# Fitting antibody loops to a DUF1971 protein

The target is a DUF1971 domain-containing protein from Endozoicomonas: MNTLPEHVSAYKKTKLFTSECCPAAFIKEHSTAEGVWGVLHITKGGLVFCDDETGEDTSLTEGEQAVIAPAMRHHLKLEGYAEFFVEFYR

The starting antibody Fv, with VH and VL each numbered sequentially, is: VH: QVQLVQSGAEVKKPGASVKVSCKASGYTFTDYSINWVRQATGQGLEWMGGMDPSNGGAGYAQKFQGRVTMTTNTAISTAYMELSSLRSEDTAVYYCVRENKPIGDIYGGGGFDPWGQGTLVTVSS VL: QSVLTQPPSASGTPGQRVTISCSGSSSNIRGNDVSWYQQLPGTAPKLLIYSNNKRPSGVPDRFSGSKSGTSASLAIGGLQSEDEADYYCAAEDLSRDLDTVFGGGTRLTVL

This is the structural model for those sequences.
């Protein structure tokens, strides 16, 4: 699991998404731009965060989070109900 | 009333830099994001970037990455956008805008409201 | 090229209902809220619709917004001569790390 550098600052958050109403980009492999970090926040239920570079999958539940490093390829597996949002840092 | 008031028009030569100011009033400056949008004469709107005044965090459109810097002076509720290495195609009206959603709110989009009056930057030789 | 696609022009006569379309993708309009802006000649844009279909205070109820799939629509009922303006849609785009993307604008002429 990646950790957020101390020198970056949050500048934007997505709206709250649900596993039933979210952009398809979350379930397909994608990445952030160079220099852009993300933090995935699970606010209800659970999902699986999939690191497409290592093949490592991490189950996340309410109150847990995952750090998305710049240009890191990743996707979500939405196998049950979940609520989540992403916070962007630079 | 919530208001954004920008600095006056600028004329610059290619290769120079410009810094536009945007003074906010009528709300708590650090509670809302400030964004910058430009519009070349007779053209559409182009988002340049946005920032969180509470911590100085900023994100820029890829097209401007490396040429734009967005800063604030929270003591005087003022935001700044600096664009360097100016070209003739940077001739545009530059707007500051408030994202009308408190920072940290994940339950709705608010759009951009209000807009500053705009600052014409003309880049000519 | 704008990321969101709008017709470049629209027209109507006073009293008519006019719609302006905004076409996007799964990375913007489908998952994120749409806003609409009115720009009268020589002025800054003004927020007309936010959160897909909500009007800020002071915007008449003859302006309405809607969204379906990857497309959004602005409807203007009871068209008036003062509605002659440029109209822009906007949304955040997740594939651009939540950059705001605009439509190319629609120039509405009231005949």
């Amino acid at each position: 699991m990646n950790t957020l550098p101390e020198h970056v600052s949050a500048y934007k958050k997505t709206k709250l998404f649900t596993s039933e109403c979210c952009p398809a980009a979350f379930i397909k492999e994608h990445s952030t731009a160079e220099g852009v970090w993300g933090v995935l926040h699970i606010t209800k239920g659970g999902l699986v965060f999939c690191d497409d570079e290592t093949g490592e999958d991490t189950s996340l539940t309410e109150g847990e989070q995952a750090v998305i490093a710049p240009a890191m390829r990743h996707h979500l597996k939405l196998e049950g109900y979940a609520e989540f949002f992403v916070e962007f840092y630079r | 009333q919530v208001q954004l008031v920008q600095s006056g028009a600028e004329v610059k030569k290619p290769g120079a830099s410009v810094k536009v100011s945007c003074k906010a009033s009528g709300y708590t400056f650090t509670d809302y994001s400030i964004n910058w949008v430009r519009q070349a004469t007779g053209q559409g709107l182009e988002w340049m970037g946005g920032m969180d005044p509470s911590n100085g965090g900023a994100g820029y459109a890829q097209k401007f990455q490396g040429r734009v810097t967005m800063t604030t002076n929270t003591a005087i509720s003022t935001a700044y956008m600096e664009l360097s290495s100016l070209r003739s195609e940077d001739t545009a009206v530059y707007y500051c805008v408030r994202e009308n959603k408190p920072i940290g709110d994940i339950y709705g989009g608010g759009g951009f409201d209000p807009w500053g009056q705009g600052t014409l930057v003309t880049v000519s030789s | 090229q704008s990321v969101l696609t709008q017709p470049p022009s629209a027209s109507g006569t006073p009293g008519q209902r006019v719609t302006i379309s905004c076409s996007g993708s799964s990375s913007n309009i489908r998952g994120n809220d749409v806003s609409w802006y009115q720009q009268l000649p020589g002025t800054a844009p003004k927020l007309l619709i936010y959160s897909n279909n909500k009007r800020p205070s002071g915007v008449p109820d003859r302006f309405s917004g809607s969204k379906s799939g990857t497309s959004a629509s602005l409807a203007i009922g009871g068209l008036q001569s003062e509605d002659e303006a440029d109209y822009y849609c906007a949304a955040e785009d997740l594939s651009r790390d939540l950059d705001t993307v605009f439509g190319g604008g629609t120039r509405l002429t009231v005949l």

All structures, and whether each edit helps or harms binding, are computed predictions that no measurement has confirmed.

## The light-chain loops and CDR-H2

Problem 1. What do VL S26N and VL N32T, both in CDR-L1, do to the starting design?

Solution. Predicted binding is about the same. VL N26 only grazes target P23 and A24, as the serine does. VL N32 brushes target K15 and F17, and the threonine only K15, while VL K67 now sits near the like charge of K15. These small polar swaps probably have little contact to alter. The starting design remains the running best.

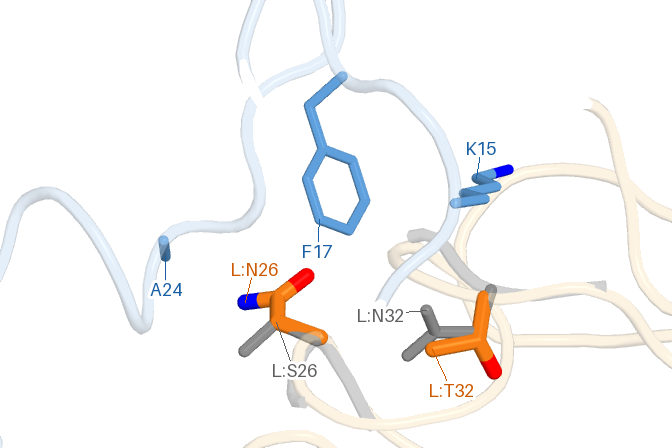
VL S26N and N32T near target K15, F17 and A24, with old side chains gray, new ones orange and target residues blue. Here and below, any dashes link polar atoms that lie close in one sampled model; the text goes by what most predictions agree on, which may be fewer bonds.

Problem 2. How does CDR-L3 respond to VL L94Y and VL L98Y?

Solution. The pair is predicted to weaken binding and is dropped. VL L94 rests against target P23 and F26. VL L98 lies along target K12, K13, T14 and F88, with its backbone hydrogen-bonded to K12. The variant cannot be placed reliably, so crowding by either tyrosine ring is only a guess.

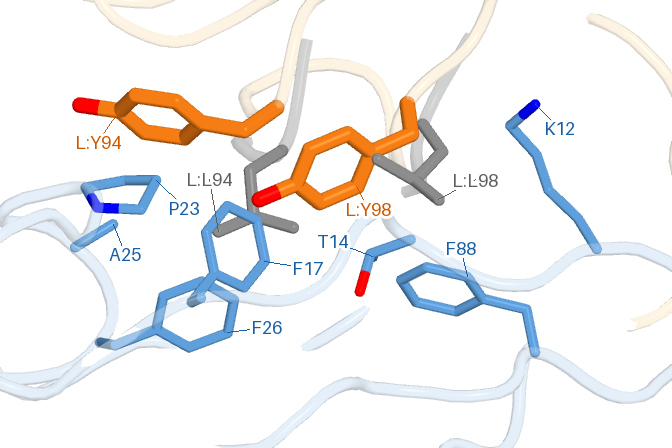
VL L94Y and L98Y with target K12, P23, F26 and F88.

Problem 3. What follows from VH G59D in CDR-H2 with VL E92I in CDR-L3?

Solution. The calculation disfavors them, and neither is kept. VH G59 skims target Y11 and R90, while VL E92 lies against target K12 and forms a salt bridge with it. Isoleucine cannot supply that charge, a plausible cost, but the variant's position is uncertain and the aspartate may also be responsible.

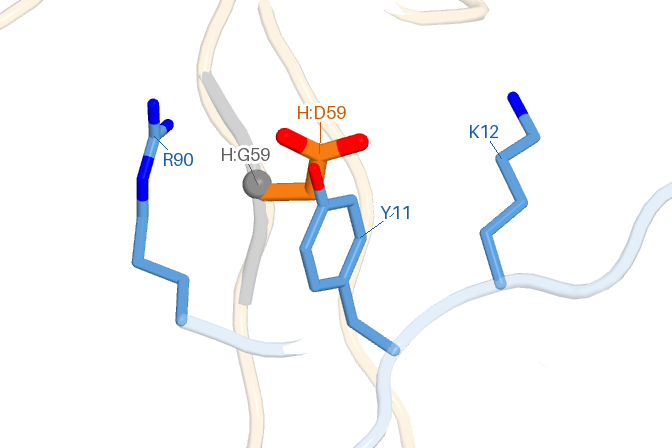
VH G59D near target Y11, K12 and R90, with the variant laid onto the earlier design's pose.

Problem 4. How do VL L94D and VL L98T fare in CDR-L3?

Solution. They are predicted to destabilize the complex and are set aside. No dependable binding geometry emerges. Aspartate seems a poor substitute for leucine against nonpolar target P23 and F26, although its effect cannot be separated from the threonine's.

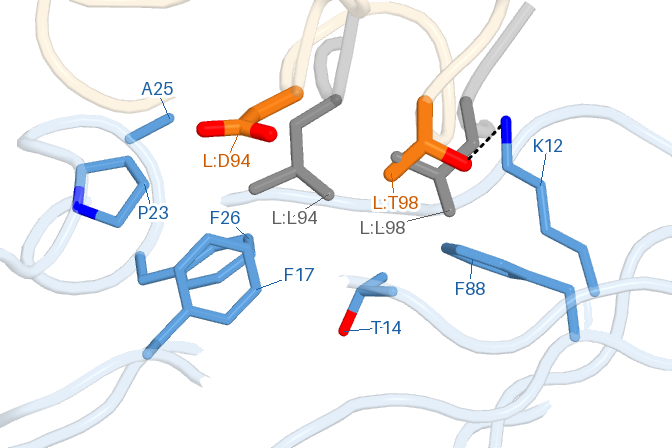
VL L94D and L98T with target K12, P23, F26 and F88.

Problem 5. What is the effect of VH N35F in CDR-H1 and VH G57H in CDR-H2?

Solution. Predicted binding is weaker, so the starting design stays. VH N35 has no lasting contact with the target, and VH G57 just reaches target S9, A10 and Y11. Either added ring might disturb the loops, but the modelled complex is too uncertain to tell.

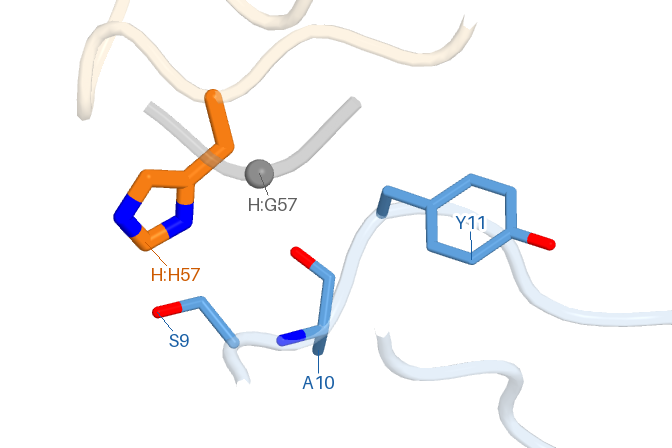
VH G57H beside target S9, A10 and Y11.

Problem 6. What happens with VH D52N in CDR-H2 and VL L98G in CDR-L3?

Solution. The pair is predicted to strengthen binding and gives a new running best. VH D52 lightly touches target A10, and the asparagine adds a slight touch on Y11. VL G98 gives up the leucine's packing and backbone hydrogen bond, merely brushing target K12 and F88. Elsewhere, VL S26 gains a backbone hydrogen bond with target A24. Glycine may let the light chain settle differently, though this trial cannot divide the credit.

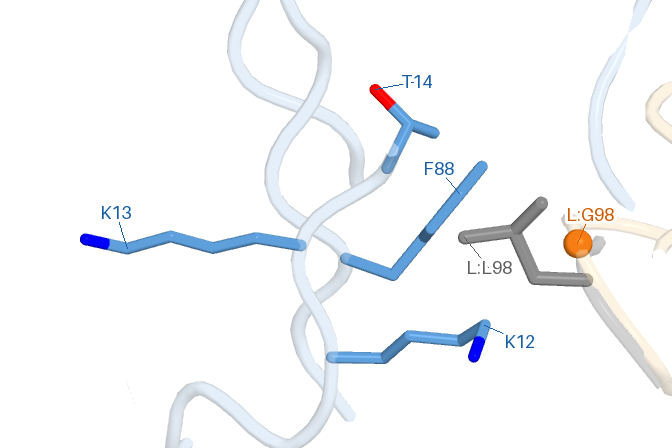
VL L98G beside target K12, K13, T14 and F88.

## CDR-H3 and the salt bridge to target K12

Problem 7. What does VH G108D in CDR-H3 do?

Solution. The calculation is essentially indifferent, and the edit is not kept. Neither glycine nor aspartate stays in contact with the target, so the added charge apparently has nothing there to attract or repel.

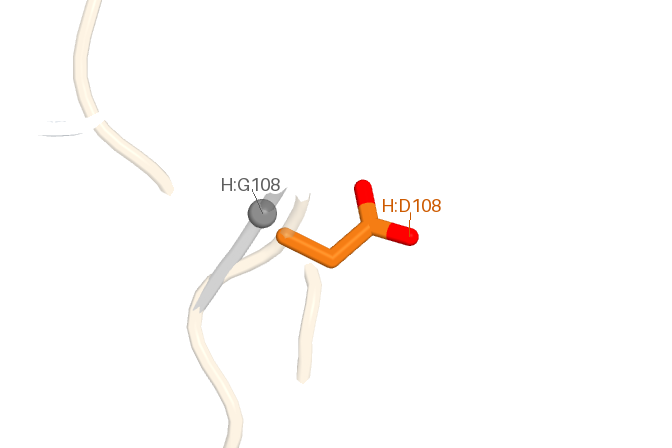
VH G108D, with no target residue close enough to draw.

Problem 8. What comes of VL E92D in CDR-L3?

Solution. Predicted binding hardly changes, and the running best keeps glutamate. The shorter aspartate loses the packing against target K12 but preserves the salt bridge, while VL S26 now nestles against target A24. The charge seems to matter more than the side chain's length.

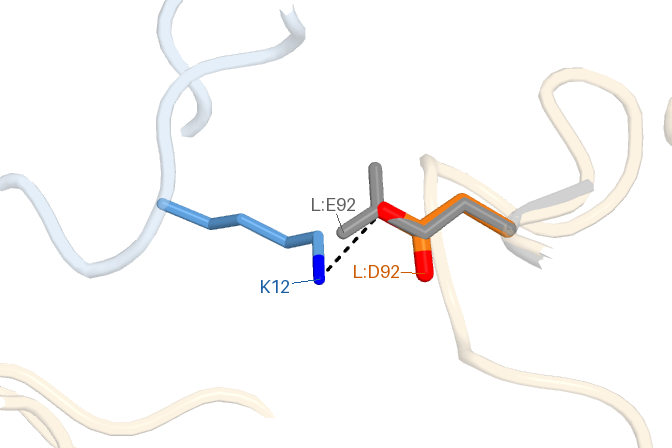
VL E92D and target K12.

## The light chain around the target's short helix

Problem 9. How does the design respond to VL S26G in CDR-L1 and VL L94I in CDR-L3?

Solution. Predicted binding is much stronger, and both edits enter the running best. VL S26 makes a backbone hydrogen bond with target A24, whereas glycine bonds with both A24 and A25 in the helix. In the preceding design, VL L94 contacts target F17, P23 and F26, and its backbone bonds to target H30. Isoleucine keeps P23 and F26, loses F17 and H30, and reaches F88. Glycine may allow a closer backbone approach, and the branched isoleucine may fit the nonpolar patch better, but neither is isolated here.

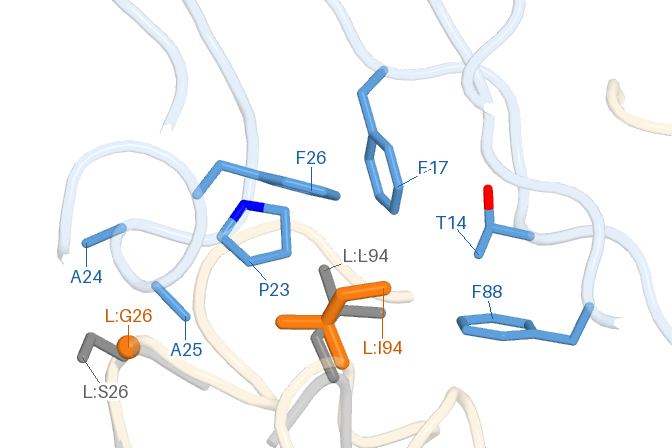
VL S26G and L94I with target P23, A24, A25, F26 and F88.

Problem 10. What do VL G26Y and VL D33Q do in CDR-L1?

Solution. They are predicted to weaken binding sharply and are discarded. VL Y26 leans on target A24 and keeps that backbone hydrogen bond, but the bond to A25 disappears. VL Q33 still lies against target K15, yet as a neutral amide it cannot make the aspartate's salt bridge. The new packing apparently fails to repay the lost polar interactions.

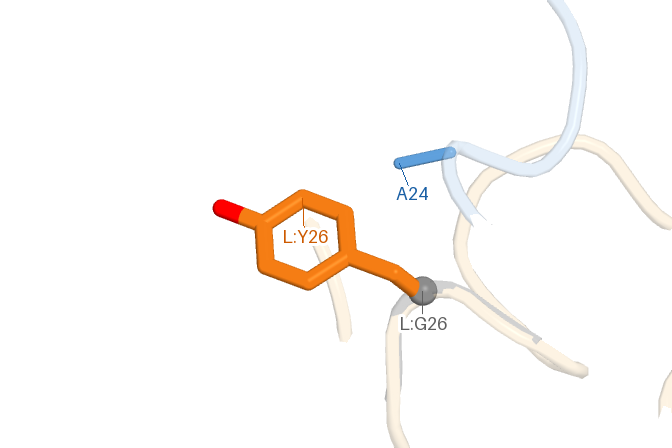
VL G26Y beside target A24.

Problem 11. How do VH Y107D in CDR-H3 and VL G31D in CDR-L1 fare?

Solution. They are computed to be very unfavorable, leaving the running best unchanged. VH Y107 covers target L16, a contact the aspartate loses. VL G31 skims target K15, F17, C22 and P23, whereas its replacement presses on P23. Meanwhile, VL G26 loses its hydrogen bond with target A24, and VL N32 its packing on target F17. Uncovering the leucine and displacing CDR-L1 could both contribute.

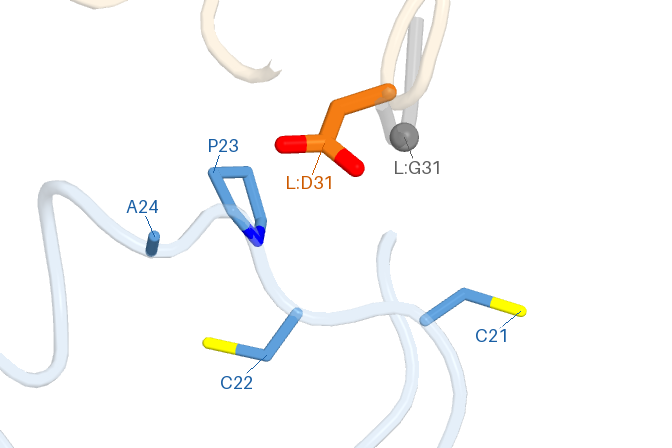
VL G31D near target C21, C22, P23 and A24.

## The heavy-chain contacts and the light-chain rim

Problem 12. What is the effect of VH I106L in CDR-H3?

Solution. Predicted binding is about level, so isoleucine stays. Both residues fit against target K13, L16 and F85 and make a backbone hydrogen bond with L16. Only the contact with K15 is lost, which suggests that either aliphatic shape serves.

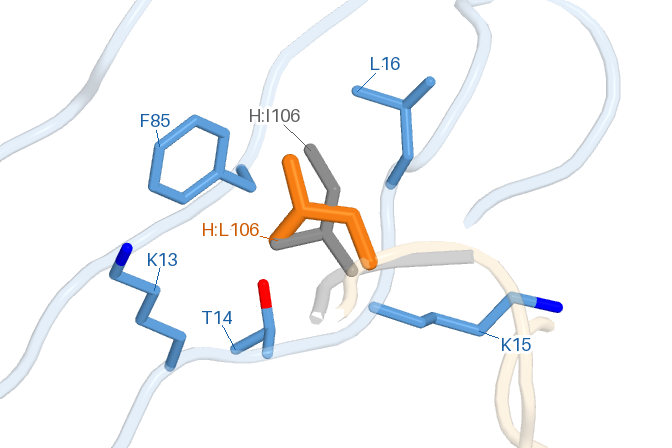
VH I106L among target K13, K15, L16 and F85.

Problem 13. What follows from VH N55S in CDR-H2 with VL I94L in CDR-L3?

Solution. The pair is disfavored by the calculation and is not adopted. Serine preserves the hydrogen bond from VH N55 to the backbone of target A10, and VH N52 gains packing on target Y11. VL L94 holds target P23 and F26 but lacks the isoleucine's contact with F88. That loss fits a preference for isoleucine, though the serine could also carry a cost.

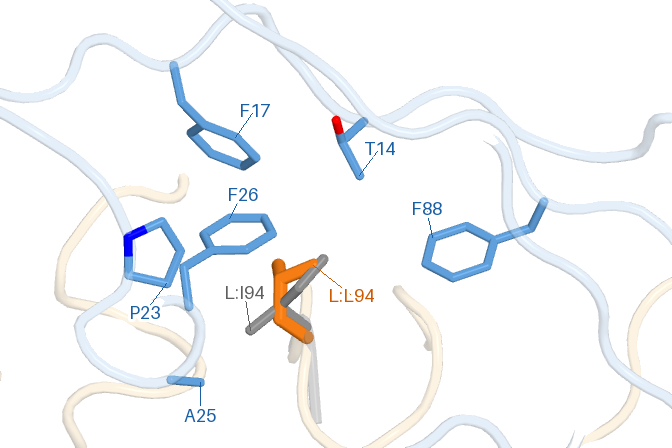
VL I94L with target P23, F26 and F88.

Problem 14. What happens with VH I106D in CDR-H3 and VL D97L in CDR-L3?

Solution. They are predicted to destabilize the complex greatly, and both are dropped. The variant has no trustworthy placement. VH I106D puts a charge where the isoleucine meets nonpolar target L16 and F85. VL D97 lies against target T32, V36 and F88 and hydrogen-bonds to the backbone of A33, which a leucine side chain cannot do. Either mismatch could explain the result.

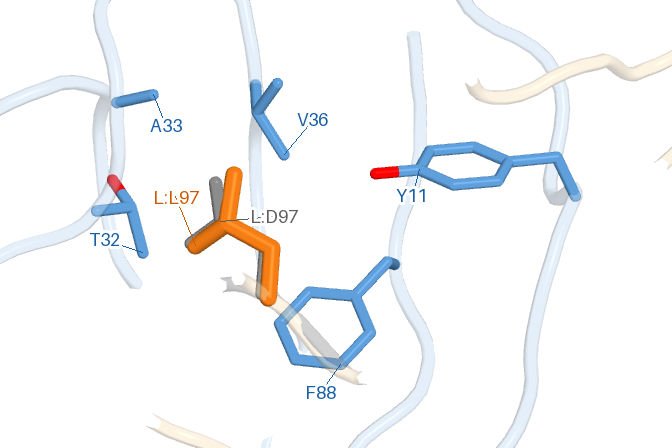
VL D97L near target T32, A33, V36 and F88.

Problem 15. What does the reversal VH N52D do in CDR-H2?

Solution. Predicted binding is essentially unchanged, and asparagine stays. Aspartate still grazes target A10 and gives up only the slight touch on Y11. This suggests that the gain in trial 6 comes mainly from VL L98G.

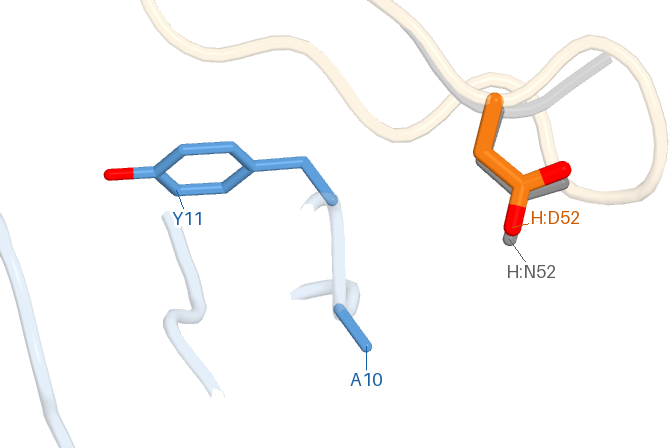
VH N52D beside target A10 and Y11.

Problem 16. How does VL R30Q in CDR-L1 fare?

Solution. It is predicted to stabilize the complex and joins the running best. Arginine brushes target E20, C21, C22, P23 and A24, while the shorter, neutral glutamine brushes only C22, P23 and A24. These faint contacts do not explain the gain.

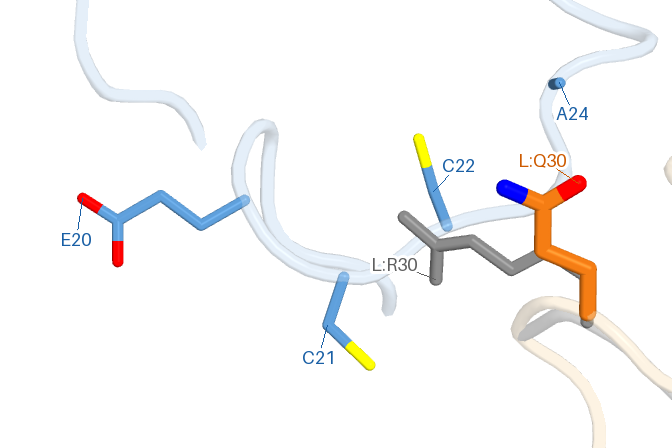
VL R30Q near target E20, C21, C22 and A24.

## What the target wants from a binder

The overall best design carries VH D52N and VL S26G, R30Q, L94I and L98G. Its interface is modelled with confidence, and its predicted binding is much stronger than the starting design's.

Its sequence is: VH: QVQLVQSGAEVKKPGASVKVSCKASGYTFTDYSINWVRQATGQGLEWMGGMNPSNGGAGYAQKFQGRVTMTTNTAISTAYMELSSLRSEDTAVYYCVRENKPIGDIYGGGGFDPWGQGTLVTVSS VL: QSVLTQPPSASGTPGQRVTISCSGSGSNIQGNDVSWYQQLPGTAPKLLIYSNNKRPSGVPDRFSGSKSGTSASLAIGGLQSEDEADYYCAAEDISRDGDTVFGGGTRLTVL

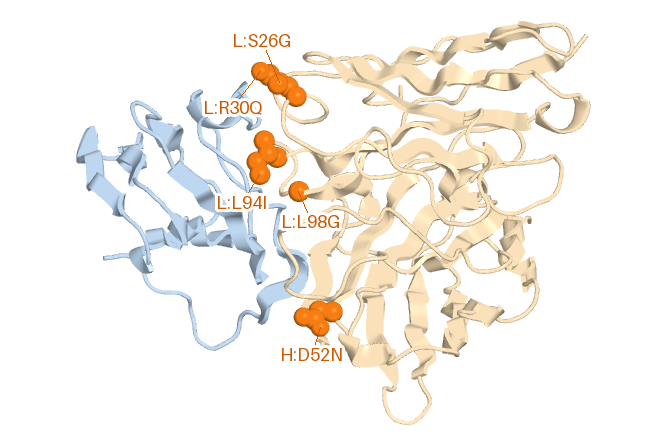
The final complex, with the target pale blue, the binder pale orange and side chains that differ from the start as orange spheres.

The predictions favor nonpolar side chains on the target's nonpolar patches. Isoleucine or leucine at VH 106 covers target L16 and F85, with VH Y107 also on L16. VL I94 meets target P23, A25 and F26 in the final model, and VL N32 rests on target F17.

They also favor acids facing the target's lysines: VL D33 for K15, and glutamate or aspartate at VL 92 for K12, which VH E99 also pairs with in the final model. Hydrogen bonds to the target's backbone complete the interface, from VH N55 to A10, VH I106 to L16, VL G26 to A24 and A25, and VL D97 to A33. Glycine is favored at VL 26 and 98, and glutamine over arginine at VL 30.

The calculations argue against acids on the nonpolar patches, removing the acids at VL 33, 92 or 97, and adding bulk at VL G26, VL G31 or VH G57. These warnings come from paired edits, so each is less certain for any one position.